This site on ribonuclease HI asks a binder to cover exposed hydrophobic side chains on a strand while also accommodating the acidic and basic residues around them.

Target sequence: MIEVYTDGASAGNPGPSGAGIFIKNNGEVERYSIPLGMMENHEAEYHALIKALEICIEKKYRTVSFRTDSQLINRAVEKEFVKNKRYSPLLDKALELTRQLDLFFIKWIPSSENKSADDLARRAIRMNEGKNHEKNNHI

Starting minibinder, 94 residues: NEELREELAEALALAARDEAGDPEKEERYLFLFRIAVENADRIGSLKALFRNIKAVLRRDGLDEGLERVEEVEAEGPENAIERLIEAMEERRRQ

Here is the predicted structure of the unmutated complex.
Amino acid sequence: MIEVYTDGASAGNPGPSGAGIFIKNNGEVERYSIPLGMMENHEAEYHALIKALEICIEKKYRTVSFRTDSQLINRAVEKEFVKNKRYSPLLDKALELTRQLDLFFIKWIPSSENKSADDLARRAIRMNEGKNHEKNNHI
Amino acid sequence: NEELREELAEALALAARDEAGDPEKEERYLFLFRIAVENADRIGSLKALFRNIKAVLRRDGLDEGLERVEEVEAEGPENAIERLIEAMEERRRQ
């Protein structure tokens, strides 16, 4: 089971935002810092989830267990529903991606247990230069 | 209970193999259901258990197994593991 830690961070709400993704795979680790441009913090959490799912699909990681420190993300994915229509397209995208996996789990964790993803997300905020840094410099 | 978790994974895998009509799929189903059961237990989530069991069955179009799992889920969480084992084993006896 591959463990995937995600965090979305914003410098302001809305503000420059970034996704942090930390993957543990058989004793190896992968780190991604992805600038997201300007958005609200909750949007950044959804985009971090989506980016991580896309990475898993591309790398053919088919049995995955996600960790988020967002209770709202965890509940929305567990229930496959979100009341605020602003987030419905993002949730629908995430759910579509999970269906391309063999097994998908998500678990809420306290922020104190999500430091690696948080650091990567904050690093990603600093990488915003008007949207051209999706490839990520992998510093 | 680890013995109960293995019993569930085996019951699910054999029922899925039987409905699929493909003995070669038993190892694949057992692999997936063992992972699903173990990780749902680590998380402490019956909801995650049922979601992943249904995903495996739905992907292969195993509608009889899917309906049986949905019936167990709808009856509530009490003794859900045991009830799921019994539901899968009842199918095998048929």

The binder's second and third helices lay across target L103 and F105, with salt bridges to target E78 and D102. All structures and outcomes here were computed, and none was confirmed by experiment. Each variant was made from, and compared with, the best design so far.

## Variant 1: A55→R

Binder A55, in helix 3, had no steady contact with the target. Adding A55→R was predicted to weaken binding. The arginine only grazed target T98, R99 and L101 through F104, and the binder shifted, taking its L32 and A36 off target L103. The long side chain may have been hard to accommodate in this setting.

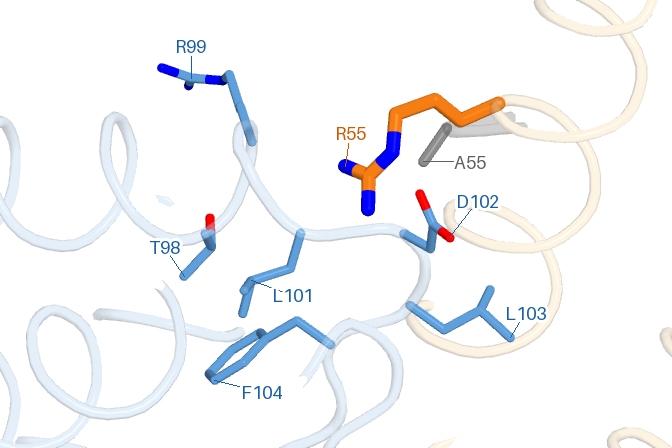
Binder A55→R, with the old side chain gray, the new one orange, and target T98, R99 and L101 through F104 blue. The close-ups each come from a single predicted structure, whose polar contacts are dashed; a bond that most other predictions lack is treated as absent in the text.

## Variant 2: R51→K

Binder R51, in helix 3, formed a salt bridge with target E78. The predicted change in binding for R51→K was a large decrease. The binder could not be placed reliably, so contacts offered no explanation, but keeping the charge was evidently insufficient here.

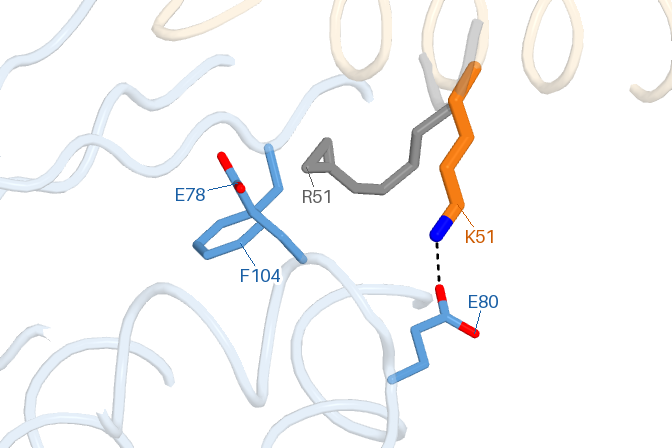
Binder R51→K with target E78, E80 and F104.

## Variant 3: L32→F, K47→L, R51→K

Binder L32, in helix 2, rested on target L103; in helix 3, K47 brushed target E78 and K79, and R51 paired with E78. On this prediction, L32→F, K47→L and R51→K together would make binding much weaker. No dependable pose emerged, as with R51→K alone.

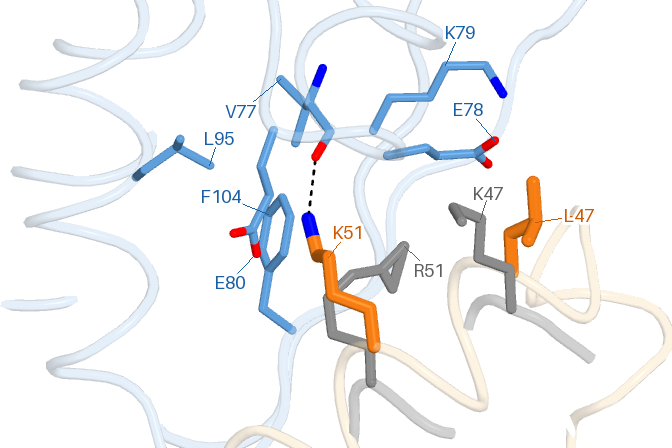
Binder R51→K and K47→L near target E78, K79 and E80.

## Variant 4: I35→K

Binder I35, in helix 2, packed against target L103. Adding I35→K was expected to make binding much tighter, and the mutation was carried forward. The lysine lay against target M1 and T63 instead. Its long, flexible chain probably suited this more polar margin, offering carbon for packing while leaving its charge in water.

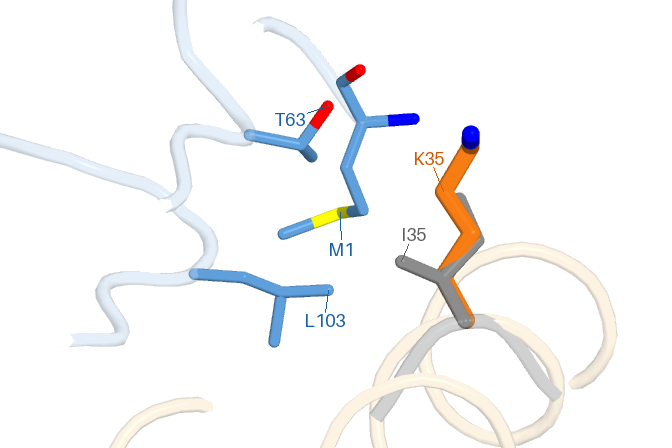
Binder I35→K with target M1, T63 and L103.

## Variant 5: R59→D

Binder R59, in helix 3, formed a salt bridge with target D102 and a hydrogen bond to the target's L101 backbone, though it sat near target R62. For R59→D, the computed effect was a large loss of binding. The pose became uncertain; a short, acidic side chain would plausibly lose both bonds and repel D102.

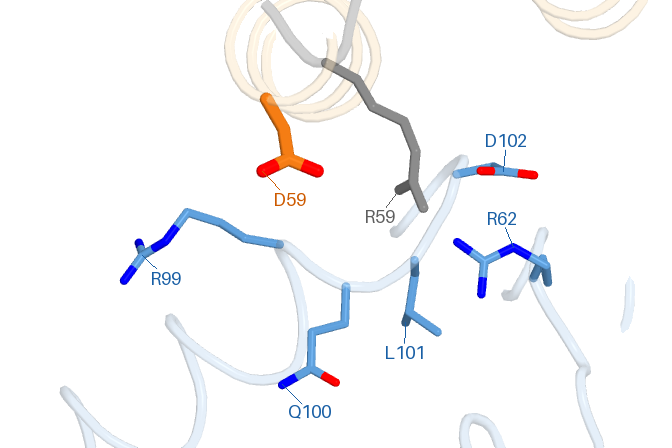
Binder R59→D laid onto the earlier pose, near target R62, L101 and D102.

## Variant 6: R51→Q

Binder R51 now paired with target E80 and hydrogen-bonded to the target's F104 backbone. As modelled, R51→Q would leave binding about the same, and it was not kept. Glutamine bonded to the backbone of target E78, perhaps offsetting the lost interactions.

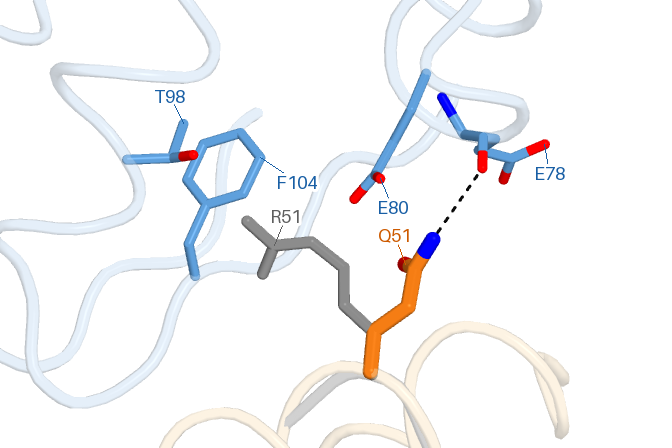
Binder R51→Q with target E78, E80 and F104.

## Variant 7: R28→Y, A40→L, R51→F

In binder helix 2, R28 paired with target D102 and A40 grazed target F105, while binder R51 engaged target E80 and F104. Adding R28→Y, A40→L and R51→F was predicted to weaken binding greatly. No reliable pose remained. Removing two salt bridges may have contributed, as may the added bulk.

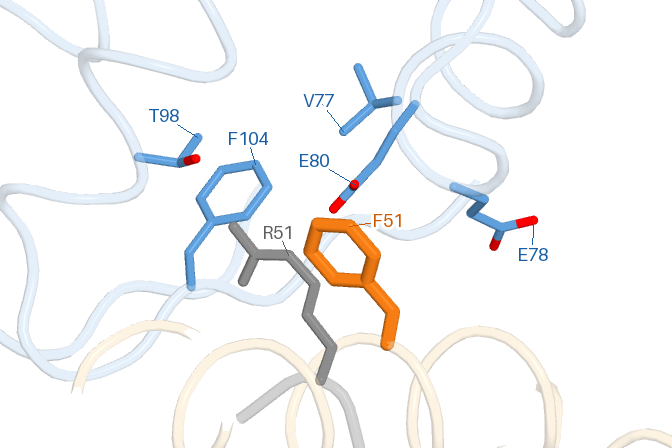
Binder R51→F near target E78, E80 and F104.

## Variant 8: L32→Y, R51→N, R59→N

Binder L32 touched target D102 and L103, while binder R51 and R59 paired with target E80 and D102. The predicted result of L32→Y, R51→N and R59→N was a steep drop in binding. The binder had no clear placement. Lost charge pairing was a possible cause, but no mutation could be singled out.

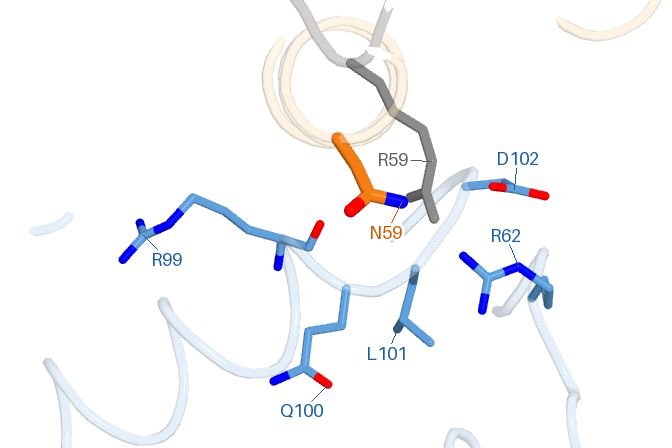
Binder R59→N laid onto the earlier pose, near target R62, L101 and D102.

## Variant 9: A36→Y

Binder A36, in helix 2, sat against target L103. On this prediction, A36→Y would make binding far weaker. No trustworthy pose was found, possibly because a ring could not fit where a methyl group had.

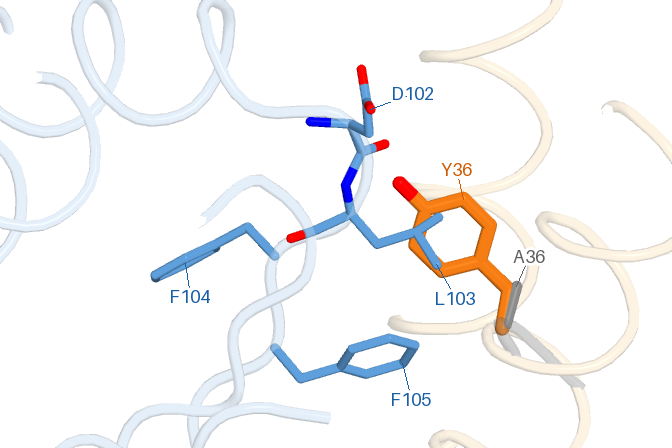
Binder A36→Y laid onto the earlier pose, beside target L103 and F105.

## Variant 10: A36→E

A36→E put an acid at the same binder contact with target L103. Adding it was expected to weaken binding sharply. The pose was again unresolved. Together, the two substitutions suggested a need for a small, nonpolar residue.

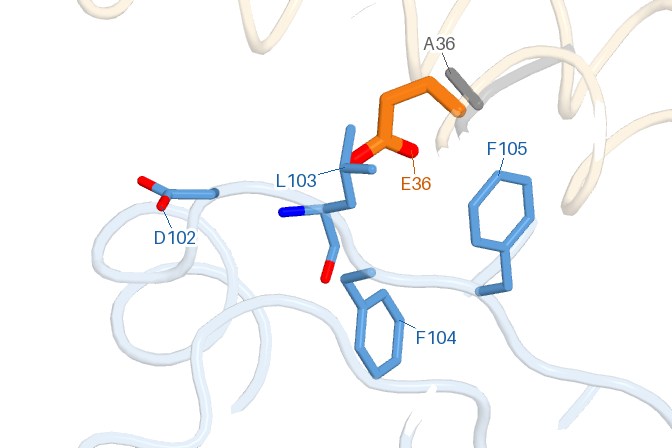
Binder A36→E laid onto the earlier pose, beside target D102 and L103.

## Variant 11: K35→M, N39→I, R59→Y

In binder helix 2, K35 touched target M1 and T63, and N39 touched target M1 and F105; binder R59 held target L101 and D102. The computed change for K35→M, N39→I and R59→Y was a large decrease in binding. Without a reliable pose, their effects could not be separated, though all three reduced polarity near polar target residues.

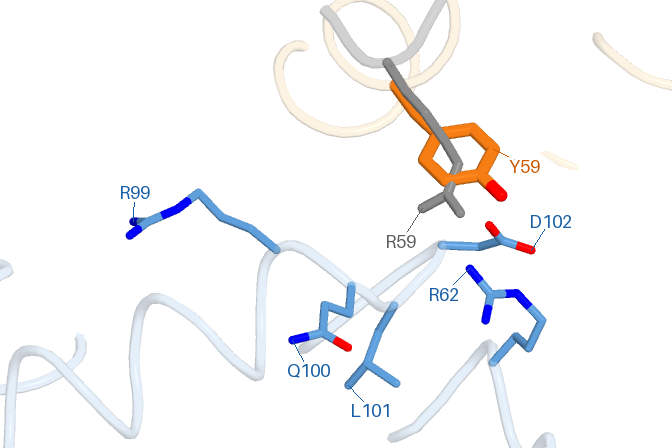
Binder R59→Y laid onto the earlier pose, near target R62, L101 and D102.

## Variant 12: R51→F

Binder R51, the partner of target E80 and the F104 backbone, was changed alone. As modelled, R51→F would make binding weaker. The ring packed against target F104, which apparently did not repay the lost salt bridge and hydrogen bond.

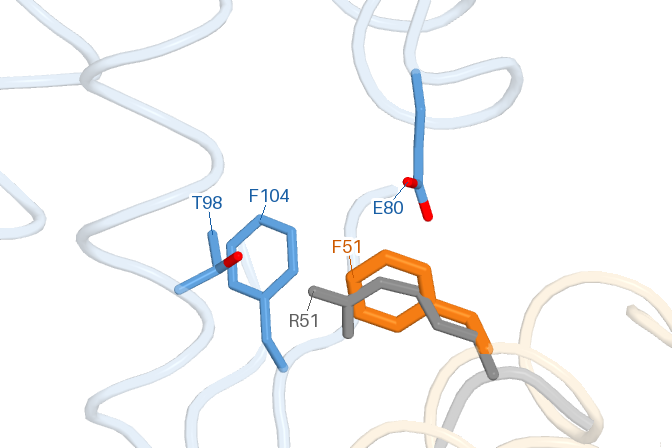
Binder R51→F with target E80, T98 and F104.

## Variant 13: A40→L

Binder A40 lay just within reach of target F105. Adding A40→L was predicted to make binding much weaker. Leucine found no steady partner, and binder N39 lost its contact with target M1, suggesting that the extra bulk disturbed neighbouring packing.

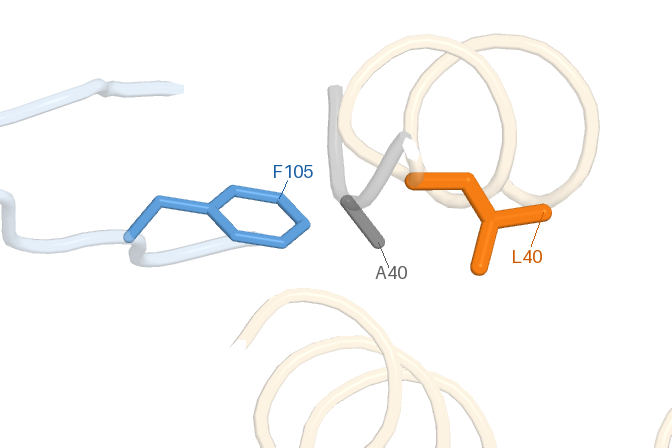
Binder A40→L beside target F105.

## Variant 14: L32→Y, N39→S, K47→E

Binder L32 touched target D102 and L103, N39 touched target M1 and F105, and K47 brushed target E78 and K79. For L32→Y, N39→S and K47→E, predicted binding fell sharply. The binder shifted: its Y32 met target E78, F105 and I106, its S39 met target D102, and its E47 had no steady partner. Binder R28 lost target D102 and binder I43 lost target F105, losses that may have outweighed the new contacts.

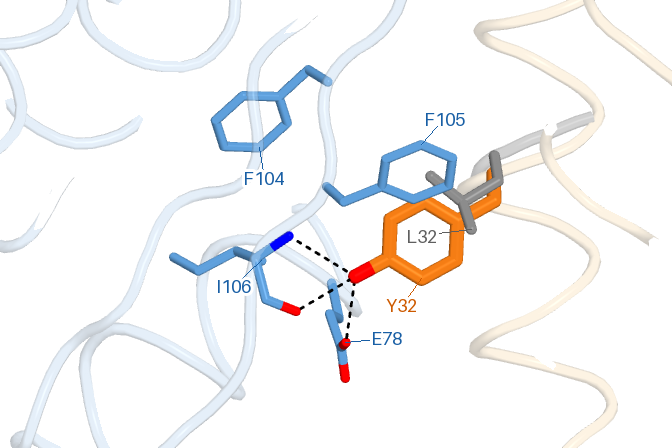
Binder L32→Y near target E78, F105 and I106, with the old binder laid onto the new pose.

## Variant 15: R51→K

Binder R51 still engaged target E80 and the F104 backbone. On this prediction, R51→K would make binding stronger, and it was carried forward. Lysine kept the salt bridge and hydrogen-bonded to the target's E78 backbone. The same mutation had fared badly in variant 2, which lacked only I35→K, so that change may have seated the binder in a way that suited lysine.

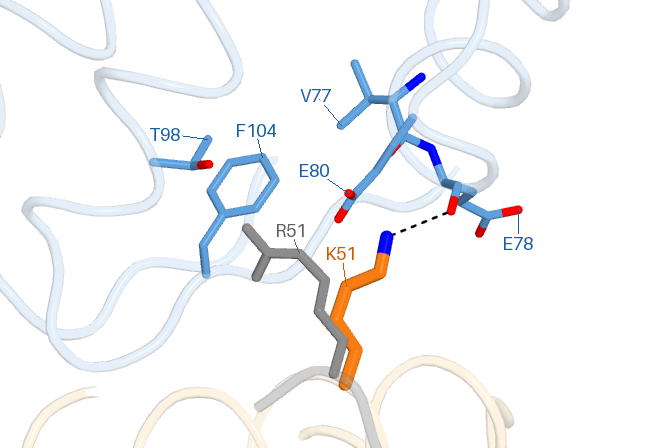
Binder R51→K with target V77, E78 and E80.

## Variant 16: N39→E, K47→H, A55→R

Binder N39 touched target M1 and F105 and now hydrogen-bonded to target S65; binder K47 and A55 had no steady partners. Adding N39→E, K47→H and A55→R was expected to tighten binding, and all three were kept.

Binder E39 retained those contacts and added a salt bridge with target R67. Binder H47 bonded to the target's E78 backbone, while R55 bonded to the target's T98 backbone and lay against target D102 and L103. The added polar bonds probably helped, but no single mutation could be credited, and A55→R alone had set the starting design back.

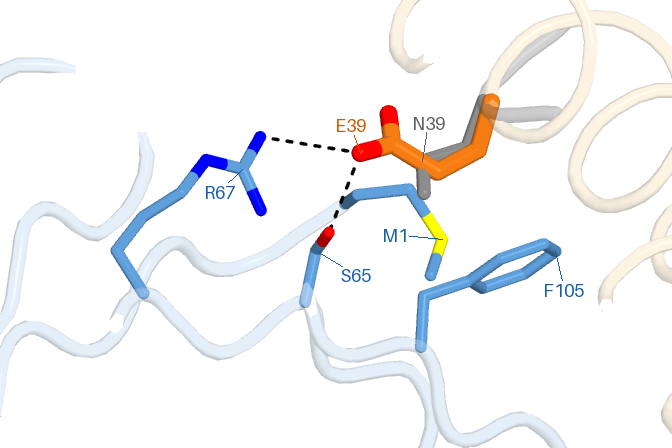
Binder N39→E with target M1, S65, R67 and F105.

## Variant 17: E39→Y

Binder E39 contacted target M1, S65 and F105 and paired with target R67. The predicted change in binding for E39→Y was a large decrease. Tyrosine kept the packing and hydrogen-bonded to target S65 and R67, but the salt bridge vanished and binder I43 lost contact with target K107. Lost charge, added bulk or both were probably responsible.

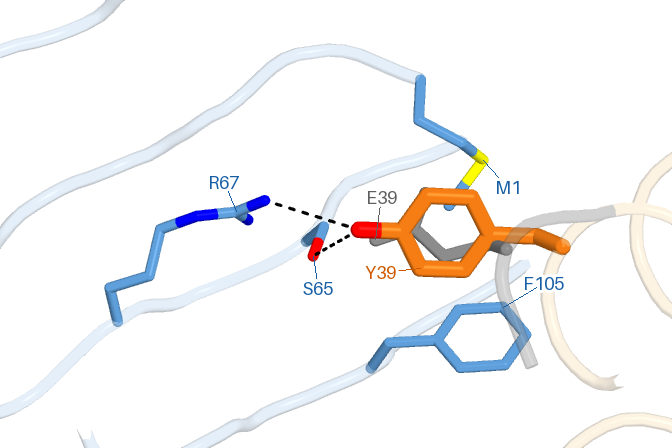
Binder E39→Y with target M1, S65, R67 and F105.

## What the target wants

The best design overall was variant 16, carrying I35→K, N39→E, K47→H, R51→K and A55→R. It was predicted to bind far better than the start.

Final sequence: NEELREELAEALALAARDEAGDPEKEERYLFLFRKAVEEADRIGSLHALFKNIKRVLRRDGLDEGLERVEEVEAEGPENAIERLIEAMEERRRQ

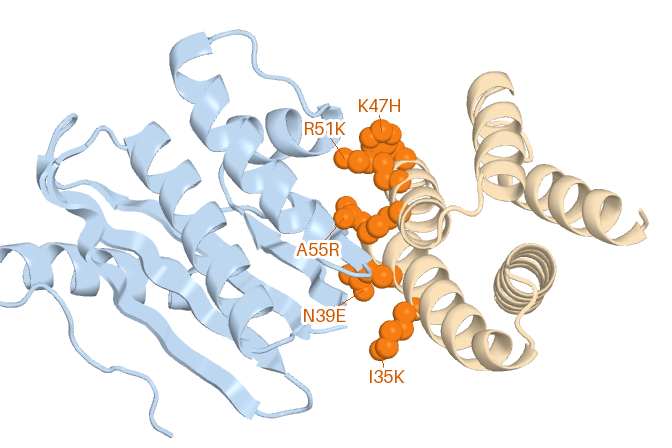
The final complex, with the target pale blue, the binder pale orange and the side chains that differ from the start as orange spheres.

The predictions favor a snug cover for target L103 and F105, supplied by binder L32, A36, A40, I43, A48 and N52, the last also bonding to the target's F104 backbone. Binder positions 36 and 40 did best as alanine, so bulk is worth avoiding there.

Around that core, they favor polar side chains on the binder: lysine at 35 against target M1 and T63, glutamate at 39 facing target R67, and arginines at 28 and 59 facing target D102. With K35 present, binder position 51 did best as lysine, which reached target E80 and the nearby backbone; glutamine was tolerated. Binder H47 and R55 added bonds to the target backbone, though their benefit appeared only jointly with E39. The predictions argue against an acid at binder position 59, against aromatic rings at 39 and 51, and against assuming that a mutation behaves alike in every background.